The surface this antibody covers is built mostly from β-strands and their adjoining loops, with aromatic and aliphatic side chains lying among charged ones. It belongs to a DUF2835 domain-containing protein from Gammaproteobacteria, and the binder is an Fv, the paired variable domains of a heavy chain (HC) and a light chain (LC).

Target sequence: MPTIDLFLELSKETCLAHYEGRVDNVFAHSLDGRRVVFPASALRRVVTKDGVEGVFRLHYSSEGRFESIQRLE

Starting design: VH: EVQLVQSGAEVKKPGSSVKVSCKASGGIFNSDFISWVRQAPGQGLEWMGGIIVIRGKTNYAQKFQGRVTITADESTSTAYMELSSLRSEDTAVYYCARQKVPVLEEMIWGQGTLVTVSS VL: NFMLTQPHSVSESPGKTVTISCTRSSGDGLLKAVYWYQQRPGSAPTTVIYRTSIRPSGVPDRFSGSIDSSSNSASLTISGLKTEDEADYYCQSIDYSLDVFVFGGGTKLTVL

Predicted starting complex, target first:
């Protein structure tokens, strides 16, 4: 199962926009400098009342299907 | 041999809609992020939006929100961009471009589709 | 979203080196991961640099890219210029707060 580690720094307002379906995908920068895109619904698993900030591991299938996201820091 | 082949040129009246197709070959279409980018005559590149094919999830540039609809048909490996309420300023070459999800690496471009809006 | 500013045109002689800049203007975010596209007249764009400094297969190693965080700008450098390098060049990045792609205005490279 492929993974990529991301740094996320999303305000509460940005997270709410994704939750409301106004922006369906999140662009992110990986720790090793790559561009990553994943469904905004994944943020539900890691959001706090202050938004999303920290280091996360994204798990995806060989076809690129989002599987899970977990906080590392 | 990853390729994108777009539908042919179109001439449209103001107020109408256009739907441009973008057929992918090679690779796995469900692993694609497809962007749509336009270029008015003598102008630069302008990103309109994109879609994660496998989930059908889209992002649109603010300028086009409400007028553009991007879709994908997995069974035919084809993405579509529909732009409504056309104006003469929408005359442009429309490109599709693909990258693999979730790690967006090299972008592979289609050949472009000229859409001319004139009365 | 932010803007990416490129010089409108640059020119240089065959065999020499040219650098095309791409600067993120206004706002408080740093420029990250930049792509560069080459577009010859009448043709679709092609990617010459992705992820700031990586060349796709088939792109000559005389093309290189870098980022300078102090000036918040990226650079495309083409050494050993050839007449075939005459084209328009666009930089592109992502506004991560709005989740949109942002293109620079483009630079016309003339090889004299």
């Amino acid at each position: 199962m492929p993974t990529i580690d991301l740094f996320l720094e999303l305000s509460k307002e940005t997270c709410l926009a994704h939750y409301e379906g106004r922006v369906d995908n999140v662009f992110a920068h990986s720790l090793d400098g790559r561009r990553v895109v994943f469904p905004a619904s994944a943020l539900r698993r890691v959001v706090t009342k202050d938004g999303v900030e920290g280091v996360f591991r994204l798990h995806y299938s060989s076809e690129g299907r989002f599987e899970s996201i977990q906080r590392l820091e | 041999e990853v390729q994108l082949v777009q539908s042919g040129a179109e001439v449209k009246k103001p107020g109408s809609s256009v739907k441009v197709s973008c057929k992918a070959s090679g690779g796995i279409f469900n692993s694609d992020f497809i962007s749509w980018v336009r270029q008015a005559p003598g102008q630069g590149l302008e990103w309109m939006g994109g879609i994660i094919v496998i989930r059908g999830k889209t992002n649109y540039a603010q300028k086009f929100q409400g007028r553009v609809t991007i879709t994908a048909d997995e069974s035919t490996s084809t993405a579509y961009m529909e732009l409504s309420s056309l104006r003469s300023e929408d005359t442009a070459v429309y490109y599709c471009a693909r990258q693999k999800v979730p790690v967006l690496e090299e972008m592979i471009w289609g050949q472009g589709t000229l859409v001319t809006v004139s009365s | 979203n932010f803007m990416l500013t490129q010089p409108h045109s640059v020119s240089e002689s065959p065999g020499k080196t040219v650098t095309i800049s791409c600067t993120r203007s206004s706002g408080d975010g740093l420029l990250k991961a930049v792509y560069w596209y080459q577009q010859r007249p009448g043709s679709a764009p092609t990617t010459v640099i992705y992820r700031t400094s990586i060349r796709p297969s088939g792109v000559p190693d005389r093309f290189s890219g870098s980022i300078d965080s102090s000036s918040n700008s990226a650079s495309l450098t083409i050494s050993g210029l050839k007449t075939e390098d005459e084209a328009d060049y666009y930089c592109q990045s992502i506004d991560y707060s709005l989740d949109v792609f942002v293109f620079g205005g483009g630079t016309k490279l003339t090889v004299l």

Every structure and binding outcome here comes from computation, and none has been checked by experiment. Numbering runs sequentially along each chain and follows no antibody scheme. Binder residues carry HC or LC, and all others are the target's. Each round mutates the parent, meaning the best design so far, and is judged against it.

What consequence does HC Asn59His have for binding to the target?

Prediction: Binding becomes weaker. In the parent, HC Asn59 of CDR-H2 rests against Asn25 and hydrogen-bonds to both its side chain and its backbone. Histidine can also form hydrogen bonds, but its ring is larger and spaces the donor and acceptor differently, so it may not reproduce the amide's fit. The variant has no reliable modelled pose to confirm this, and the parent stays.

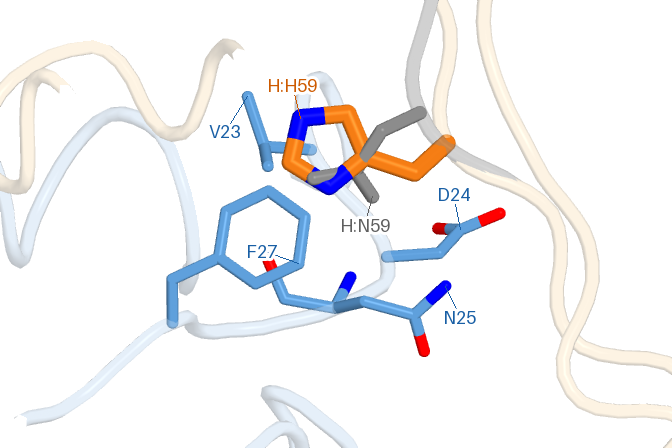
HC Asn59His, with the old side chain in gray, the new one in orange, and target Val23, Asp24, Asn25 and Phe27 in blue. The close-ups each come from a single predicted structure, whose polar contacts are dashed; the text goes by what most predictions agree on, which may be fewer bonds.

Would HC Asn59Tyr/LC Lys32Gln be likely to compromise the binder's hold?

Prediction: Yes, severely. Tyrosine puts a still larger ring where the amide meets Asn25, while glutamine shortens and neutralizes LC Lys32, a CDR-L1 residue lying against His29. The variant cannot be placed with confidence. The loss fits a need for a compact residue at HC 59, although either mutation could contribute, and neither is kept.

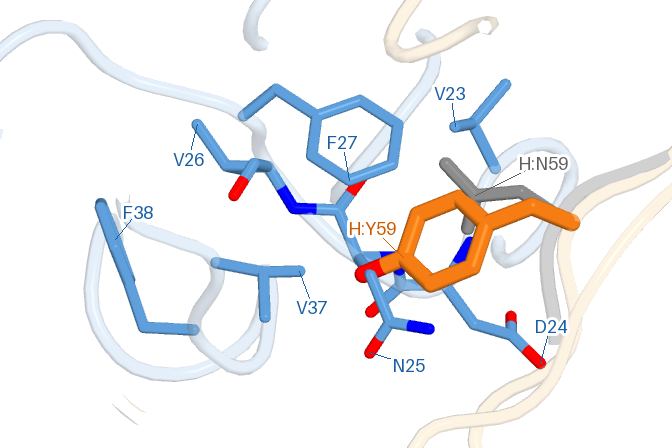
HC Asn59Tyr, laid onto the parent's pose near target Asp24, Asn25, Phe27 and Val37.

Will HC Phe33Trp let the binder engage the target more strongly?

Prediction: No, less strongly. HC Phe33 in CDR-H1 meets Phe27, a target ring that both antibody chains surround. Tryptophan keeps the aromatic character, but its extra bulk may not fit so crowded a spot. Its actual placement is uncertain, and phenylalanine remains.

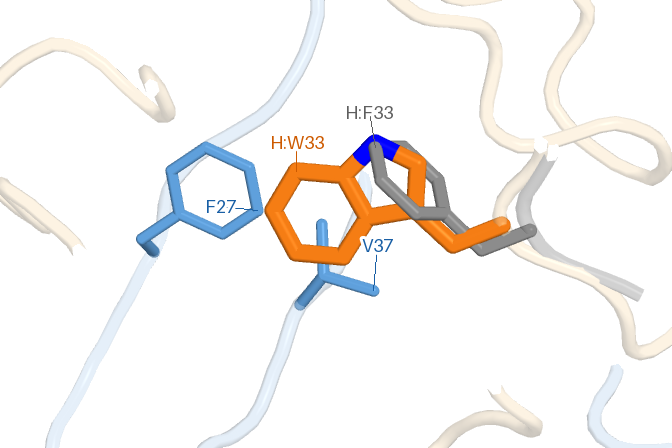
HC Phe33Trp, overlaid on the parent's pose beside target Phe27 and Val37.

Does LC Val100Ala cost us anything in binding?

Prediction: No, binding holds about level. This CDR-L3 position only grazes Phe27 with either side chain, so trimming it probably gives up little buried surface. Elsewhere, HC Arg55 no longer sits close to the like-charged Arg65, with no evident net benefit. The parent is retained.

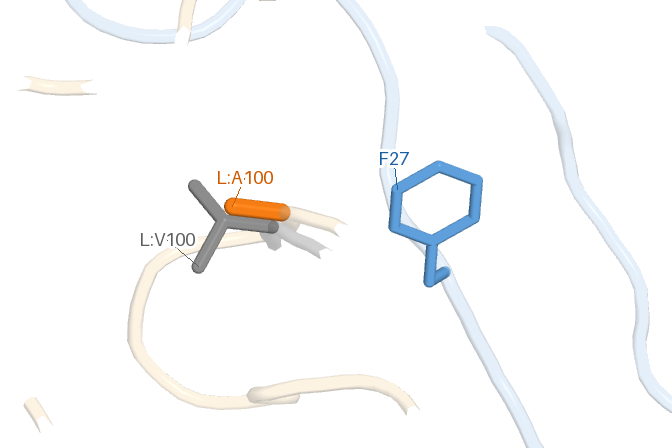
LC Val100Ala beside target Phe27.

Suppose we introduce HC Ser31Gly/LC Phe101Trp. What happens to binding?

Prediction: Binding decreases sharply. HC Ser31 in CDR-H1 hydrogen-bonds to the backbone of Glu63, and LC Phe101 in CDR-L3 leans on Phe27. Glycine removes the hydroxyl and may loosen its loop, while tryptophan may crowd Phe27. With paired mutations and no trustworthy pose, these explanations cannot be separated. Both mutations are dropped.

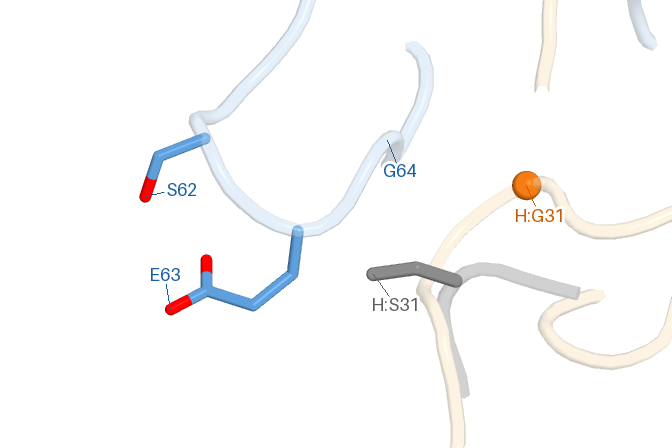
HC Ser31Gly, superimposed on the parent's pose by target Ser62, Glu63 and Gly64.

What does HC Asn59Lys/HC Pro102Trp do to binding?

Prediction: Binding becomes much weaker. HC Pro102 in CDR-H3 makes a backbone-to-backbone hydrogen bond with Val37 and nestles against Leu58 and Tyr60. Tryptophan is far larger and lacks the backbone constraint that may set up this pairing. Lysine, meanwhile, cannot both donate and accept hydrogen bonds through its side chain as HC Asn59 can. No dependable pose emerges to show which matters more, and the parent stands.

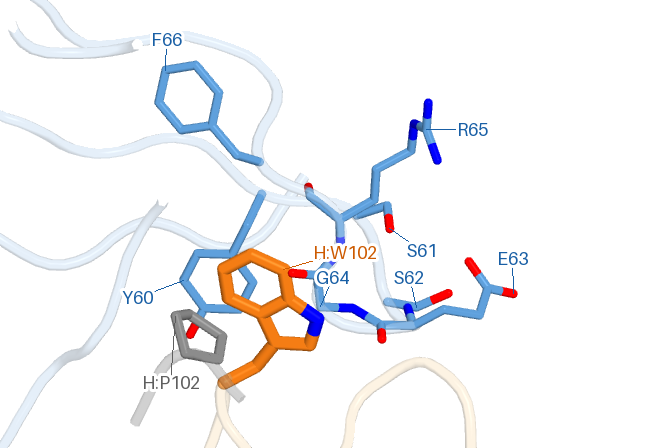
HC Pro102Trp, laid onto the parent's pose along the target stretch from Tyr60 to Phe66.

Is HC Leu104Gly likely to loosen the binder's hold?

Prediction: Yes, greatly. HC Leu104 in CDR-H3 lies among Phe27, Arg35 and Val37, and its backbone pairs with that of Arg35. Glycine could in principle keep the backbone bond, but it leaves nothing to cover those side chains and makes the loop more flexible. The variant's pose is unresolved, yet this lone mutation suggests that the leucine is a hydrophobic anchor. It stays in place.

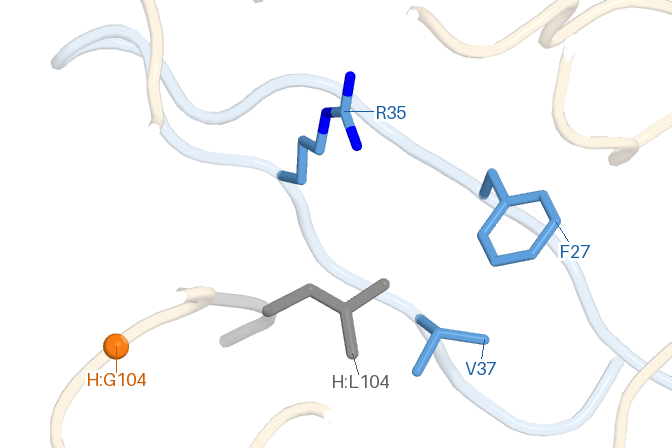
HC Leu104Gly, overlaid on the parent's pose with target Phe27, Arg35 and Val37.

Will HC Thr58Lys make the binder engage more strongly?

Prediction: No, about as strongly. This CDR-H2 residue hydrogen-bonds to Asp24 through its main chain, and lysine does the same, which probably explains why so different a side chain is tolerated. HC Ile52 loses touch with Phe38 at no clear cost. The mutation is not carried forward.

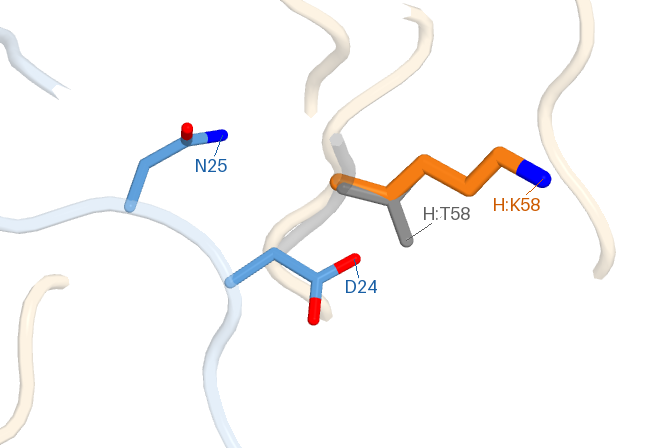
HC Thr58Lys next to target Asp24 and Asn25.

Does LC Ala33Asn cost any binding?

Prediction: No, it gains a great deal. LC Ala33 in CDR-L1 offers only a backbone hydrogen bond to Arg35. Asparagine keeps that bond, settles against His29 and Arg35, and adds a hydrogen bond to the backbone of Gly33. A short polar side chain seems to use space that alanine leaves empty, outweighing the lost packing between HC Leu104 and Arg35. This variant becomes the parent.

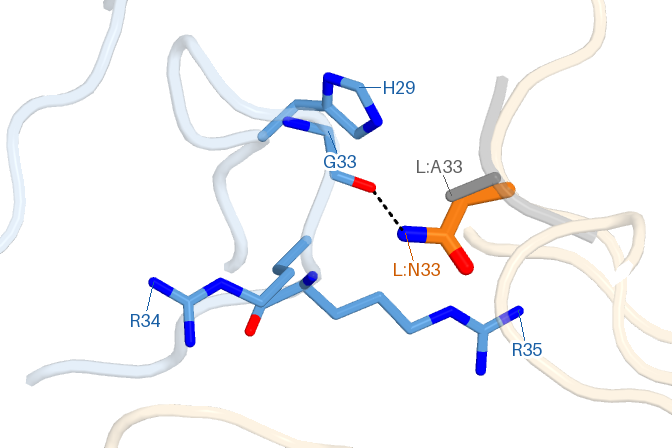
LC Ala33Asn among target His29, Gly33, Arg34 and Arg35.

If we introduce HC Val103Leu/LC Val34Ser, what happens to binding?

Prediction: Binding falls steeply. HC Val103 rests on Arg34, between the CDR-H3 residues that pair with the target's backbone, and its β-branched shape may suit that extended stretch better than leucine does. LC Val34 in CDR-L1 hardly reaches Arg35, so any harm from serine could be indirect, through poorer support of its loop. The variant gives no convincing pose to test either idea, and both valines remain.

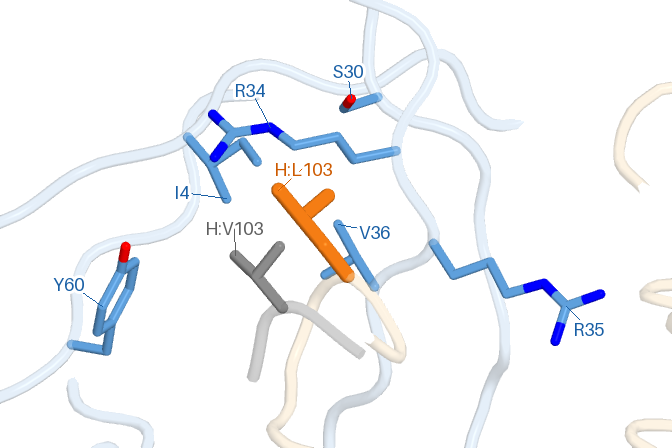
HC Val103Leu, superimposed on the parent's pose near target Ile4, Arg34, Val36 and Tyr60.

What consequence does HC Lys57Thr/LC Asn33Asp have for binding?

Prediction: Binding becomes stronger. In CDR-H2, HC Thr57 preserves the lysine's contact with Asp24 and its backbone bond to Asn25, and adds a further hydrogen bond to Asn25. LC Asp33 gives up the asparagine's hydrogen bonds and its contact with His29, but stays against Arg35 and forms a salt bridge with it. Elsewhere, HC Phe33 reaches Val37, HC Leu104 returns to the Arg35 side chain, and HC Ser31 regains its bond to Glu63. Either mutation could supply the gain, and both pass into the new parent.

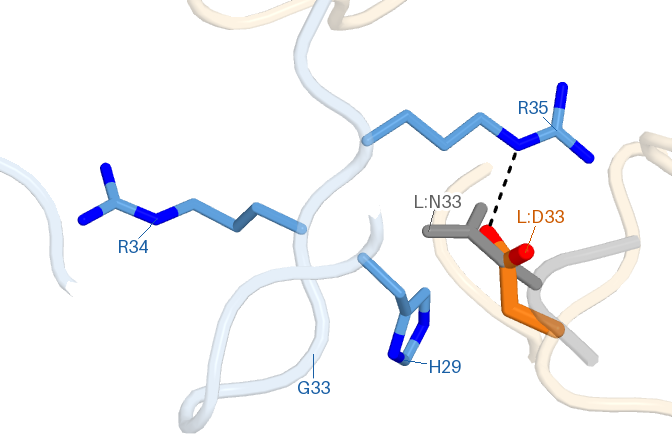
LC Asn33Asp with target His29, Gly33, Arg34 and Arg35.

Would HC Arg55Asp/LC Asp99Ser compromise the hold on the target?

Prediction: Unlikely; the hold probably tightens. HC 55 in CDR-H2 touches Pro39 before and after the charge reversal. In CDR-L3, LC Ser99 keeps the aspartate's contact with Val26 and its hydrogen bond to the Phe27 backbone, while trading packing on Val23 for packing on Phe27. These small shifts do not clearly explain the gain. A neutral serine may be easier to bury among nonpolar residues, and an acid at HC 55 may better suit the region around Arg65. The pair is carried forward together.

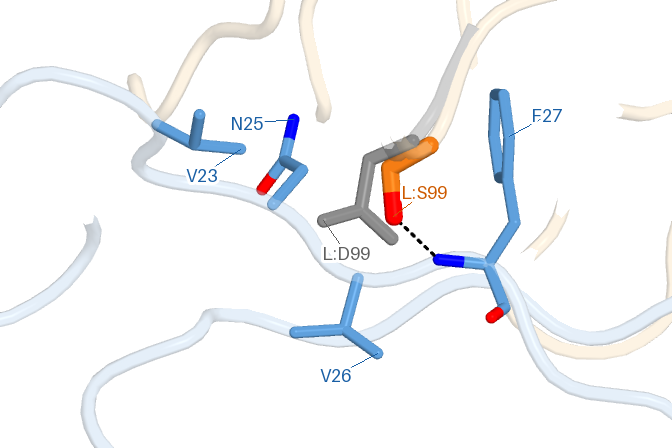
LC Asp99Ser beside target Val23, Asn25, Val26 and Phe27.

Will HC Ser31Asn/HC Pro102Leu let the binder grip more strongly?

Prediction: No, less strongly. HC Asn31 touches Glu63 but lacks the serine's hydrogen bond to its backbone. HC Leu102 retains the pairing with Val37 and the contact with Tyr60, and extends to Gly64 and Phe66, while HC Val101 loses Gly64. The wider reach may fail to repay the missing bond or the loss of proline's rigidity. The parent is unchanged.

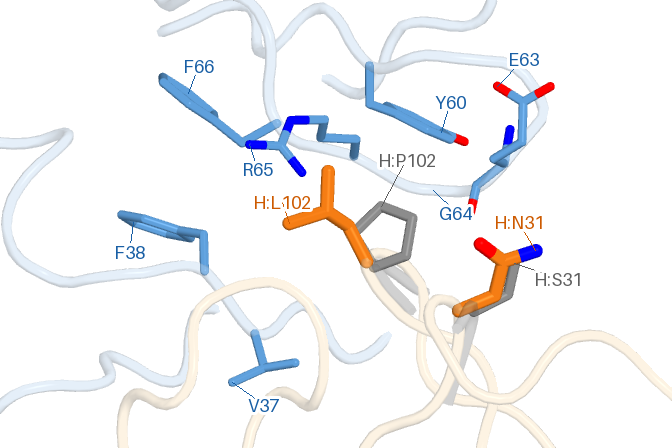
HC Ser31Asn/HC Pro102Leu near target Val37, Tyr60, Glu63, Gly64 and Phe66.

Does HC Ile52Trp/LC Tyr96Gln cost us anything in binding?

Prediction: Yes, much binding is lost. HC Trp52 in CDR-H2 meets the same residues as isoleucine: Asn25, Val37, Phe38 and Pro39. In CDR-L3, LC Gln96 abandons the tyrosine's packing across Phe27, Ala28 and His29, instead touching Leu10 and hydrogen-bonding to the backbones of Glu9 and Phe27. Other LC residues pick up His29, but HC Trp47 leaves Phe27, HC Asp55 leaves Pro39, and the bonds to Asn25 rearrange. Lost aromatic cover, crowding by tryptophan or both may be responsible, and neither mutation is kept.

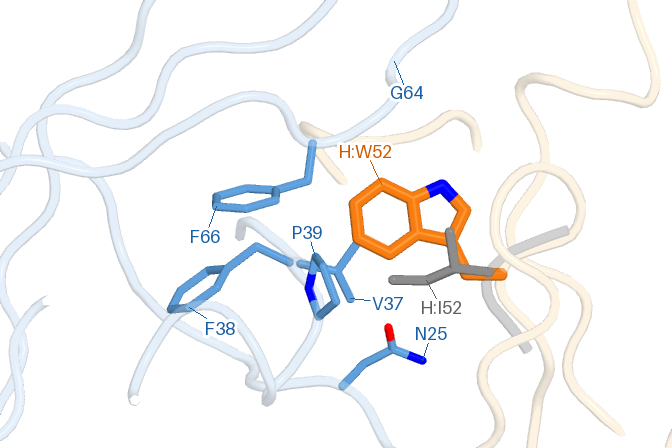
HC Ile52Trp among target Asn25, Val37, Phe38 and Pro39.

Suppose we introduce LC Asp33Lys. What happens to binding?

Prediction: Binding decreases greatly. Lysine touches Gly33 and makes a backbone hydrogen bond to Arg35, but the salt bridge is gone. LC Tyr96 also loses His29, HC Trp47 loses Phe27, and LC Ser99 loses its bond to the Phe27 backbone. A long, positive side chain beside Arg35 plausibly unsettles a site that accommodates the shorter asparagine and aspartate. The parent keeps its aspartate.

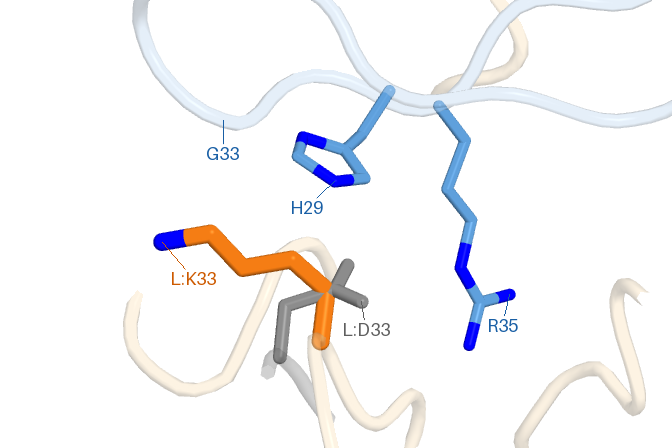
LC Asp33Lys beside target His29, Gly33 and Arg35.

The best design overall is the parent established in the twelfth round. It differs from the start by HC Arg55Asp/HC Lys57Thr/LC Ala33Asp/LC Asp99Ser, has a confidently modelled interface, and is predicted to bind far better.

Final design: VH: EVQLVQSGAEVKKPGSSVKVSCKASGGIFNSDFISWVRQAPGQGLEWMGGIIVIDGTTNYAQKFQGRVTITADESTSTAYMELSSLRSEDTAVYYCARQKVPVLEEMIWGQGTLVTVSS VL: NFMLTQPHSVSESPGKTVTISCTRSSGDGLLKDVYWYQQRPGSAPTTVIYRTSIRPSGVPDRFSGSIDSSSNSASLTISGLKTEDEADYYCQSIDYSLSVFVFGGGTKLTVL

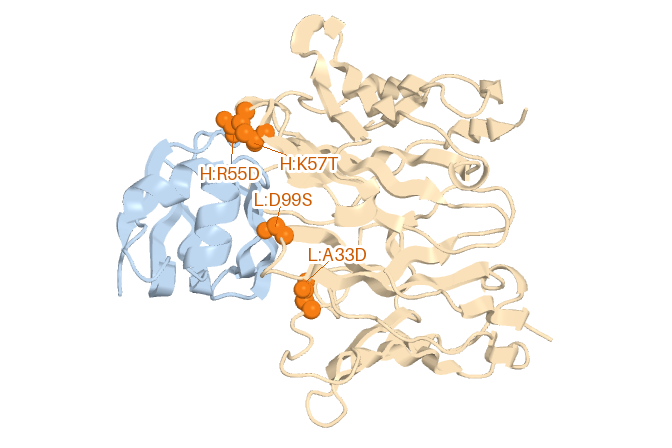
The whole final complex, with the target in pale blue, the binder in pale orange, and the side chains that differ from the start as orange spheres.

For this target, the predictions favor close-fitting nonpolar cover over Phe27 and Val37. HC Leu104 and HC Phe33 have the most direct support, and in the model HC Trp47, HC Ile52, LC Ile94, LC Tyr96 and LC Phe101 complete the patch. Alongside it, CDR-H3 pairs its backbone with Arg35 and Val37, and the best designs keep HC Pro102 and HC Val103 in that stretch.

Around this core, the predictions favor short polar side chains. The clearest case is LC 33, where asparagine or aspartate faces Arg35. Asn25 is well served by HC Asn59 and HC Thr57, the Phe27 backbone by LC Ser99, and the Glu63 backbone by HC Ser31, although HC Thr57, LC Ser99 and HC Asp55 are supported only as members of pairs. HC 58 and LC 100 tolerate the substitutions tried. The changes to avoid are a lysine facing Arg35, removal of the HC Leu104 side chain, and bulkier residues at HC 33 or HC 59, with paired mutations adding a less certain warning against enlarging HC 52, HC 102, HC 103 or LC 101.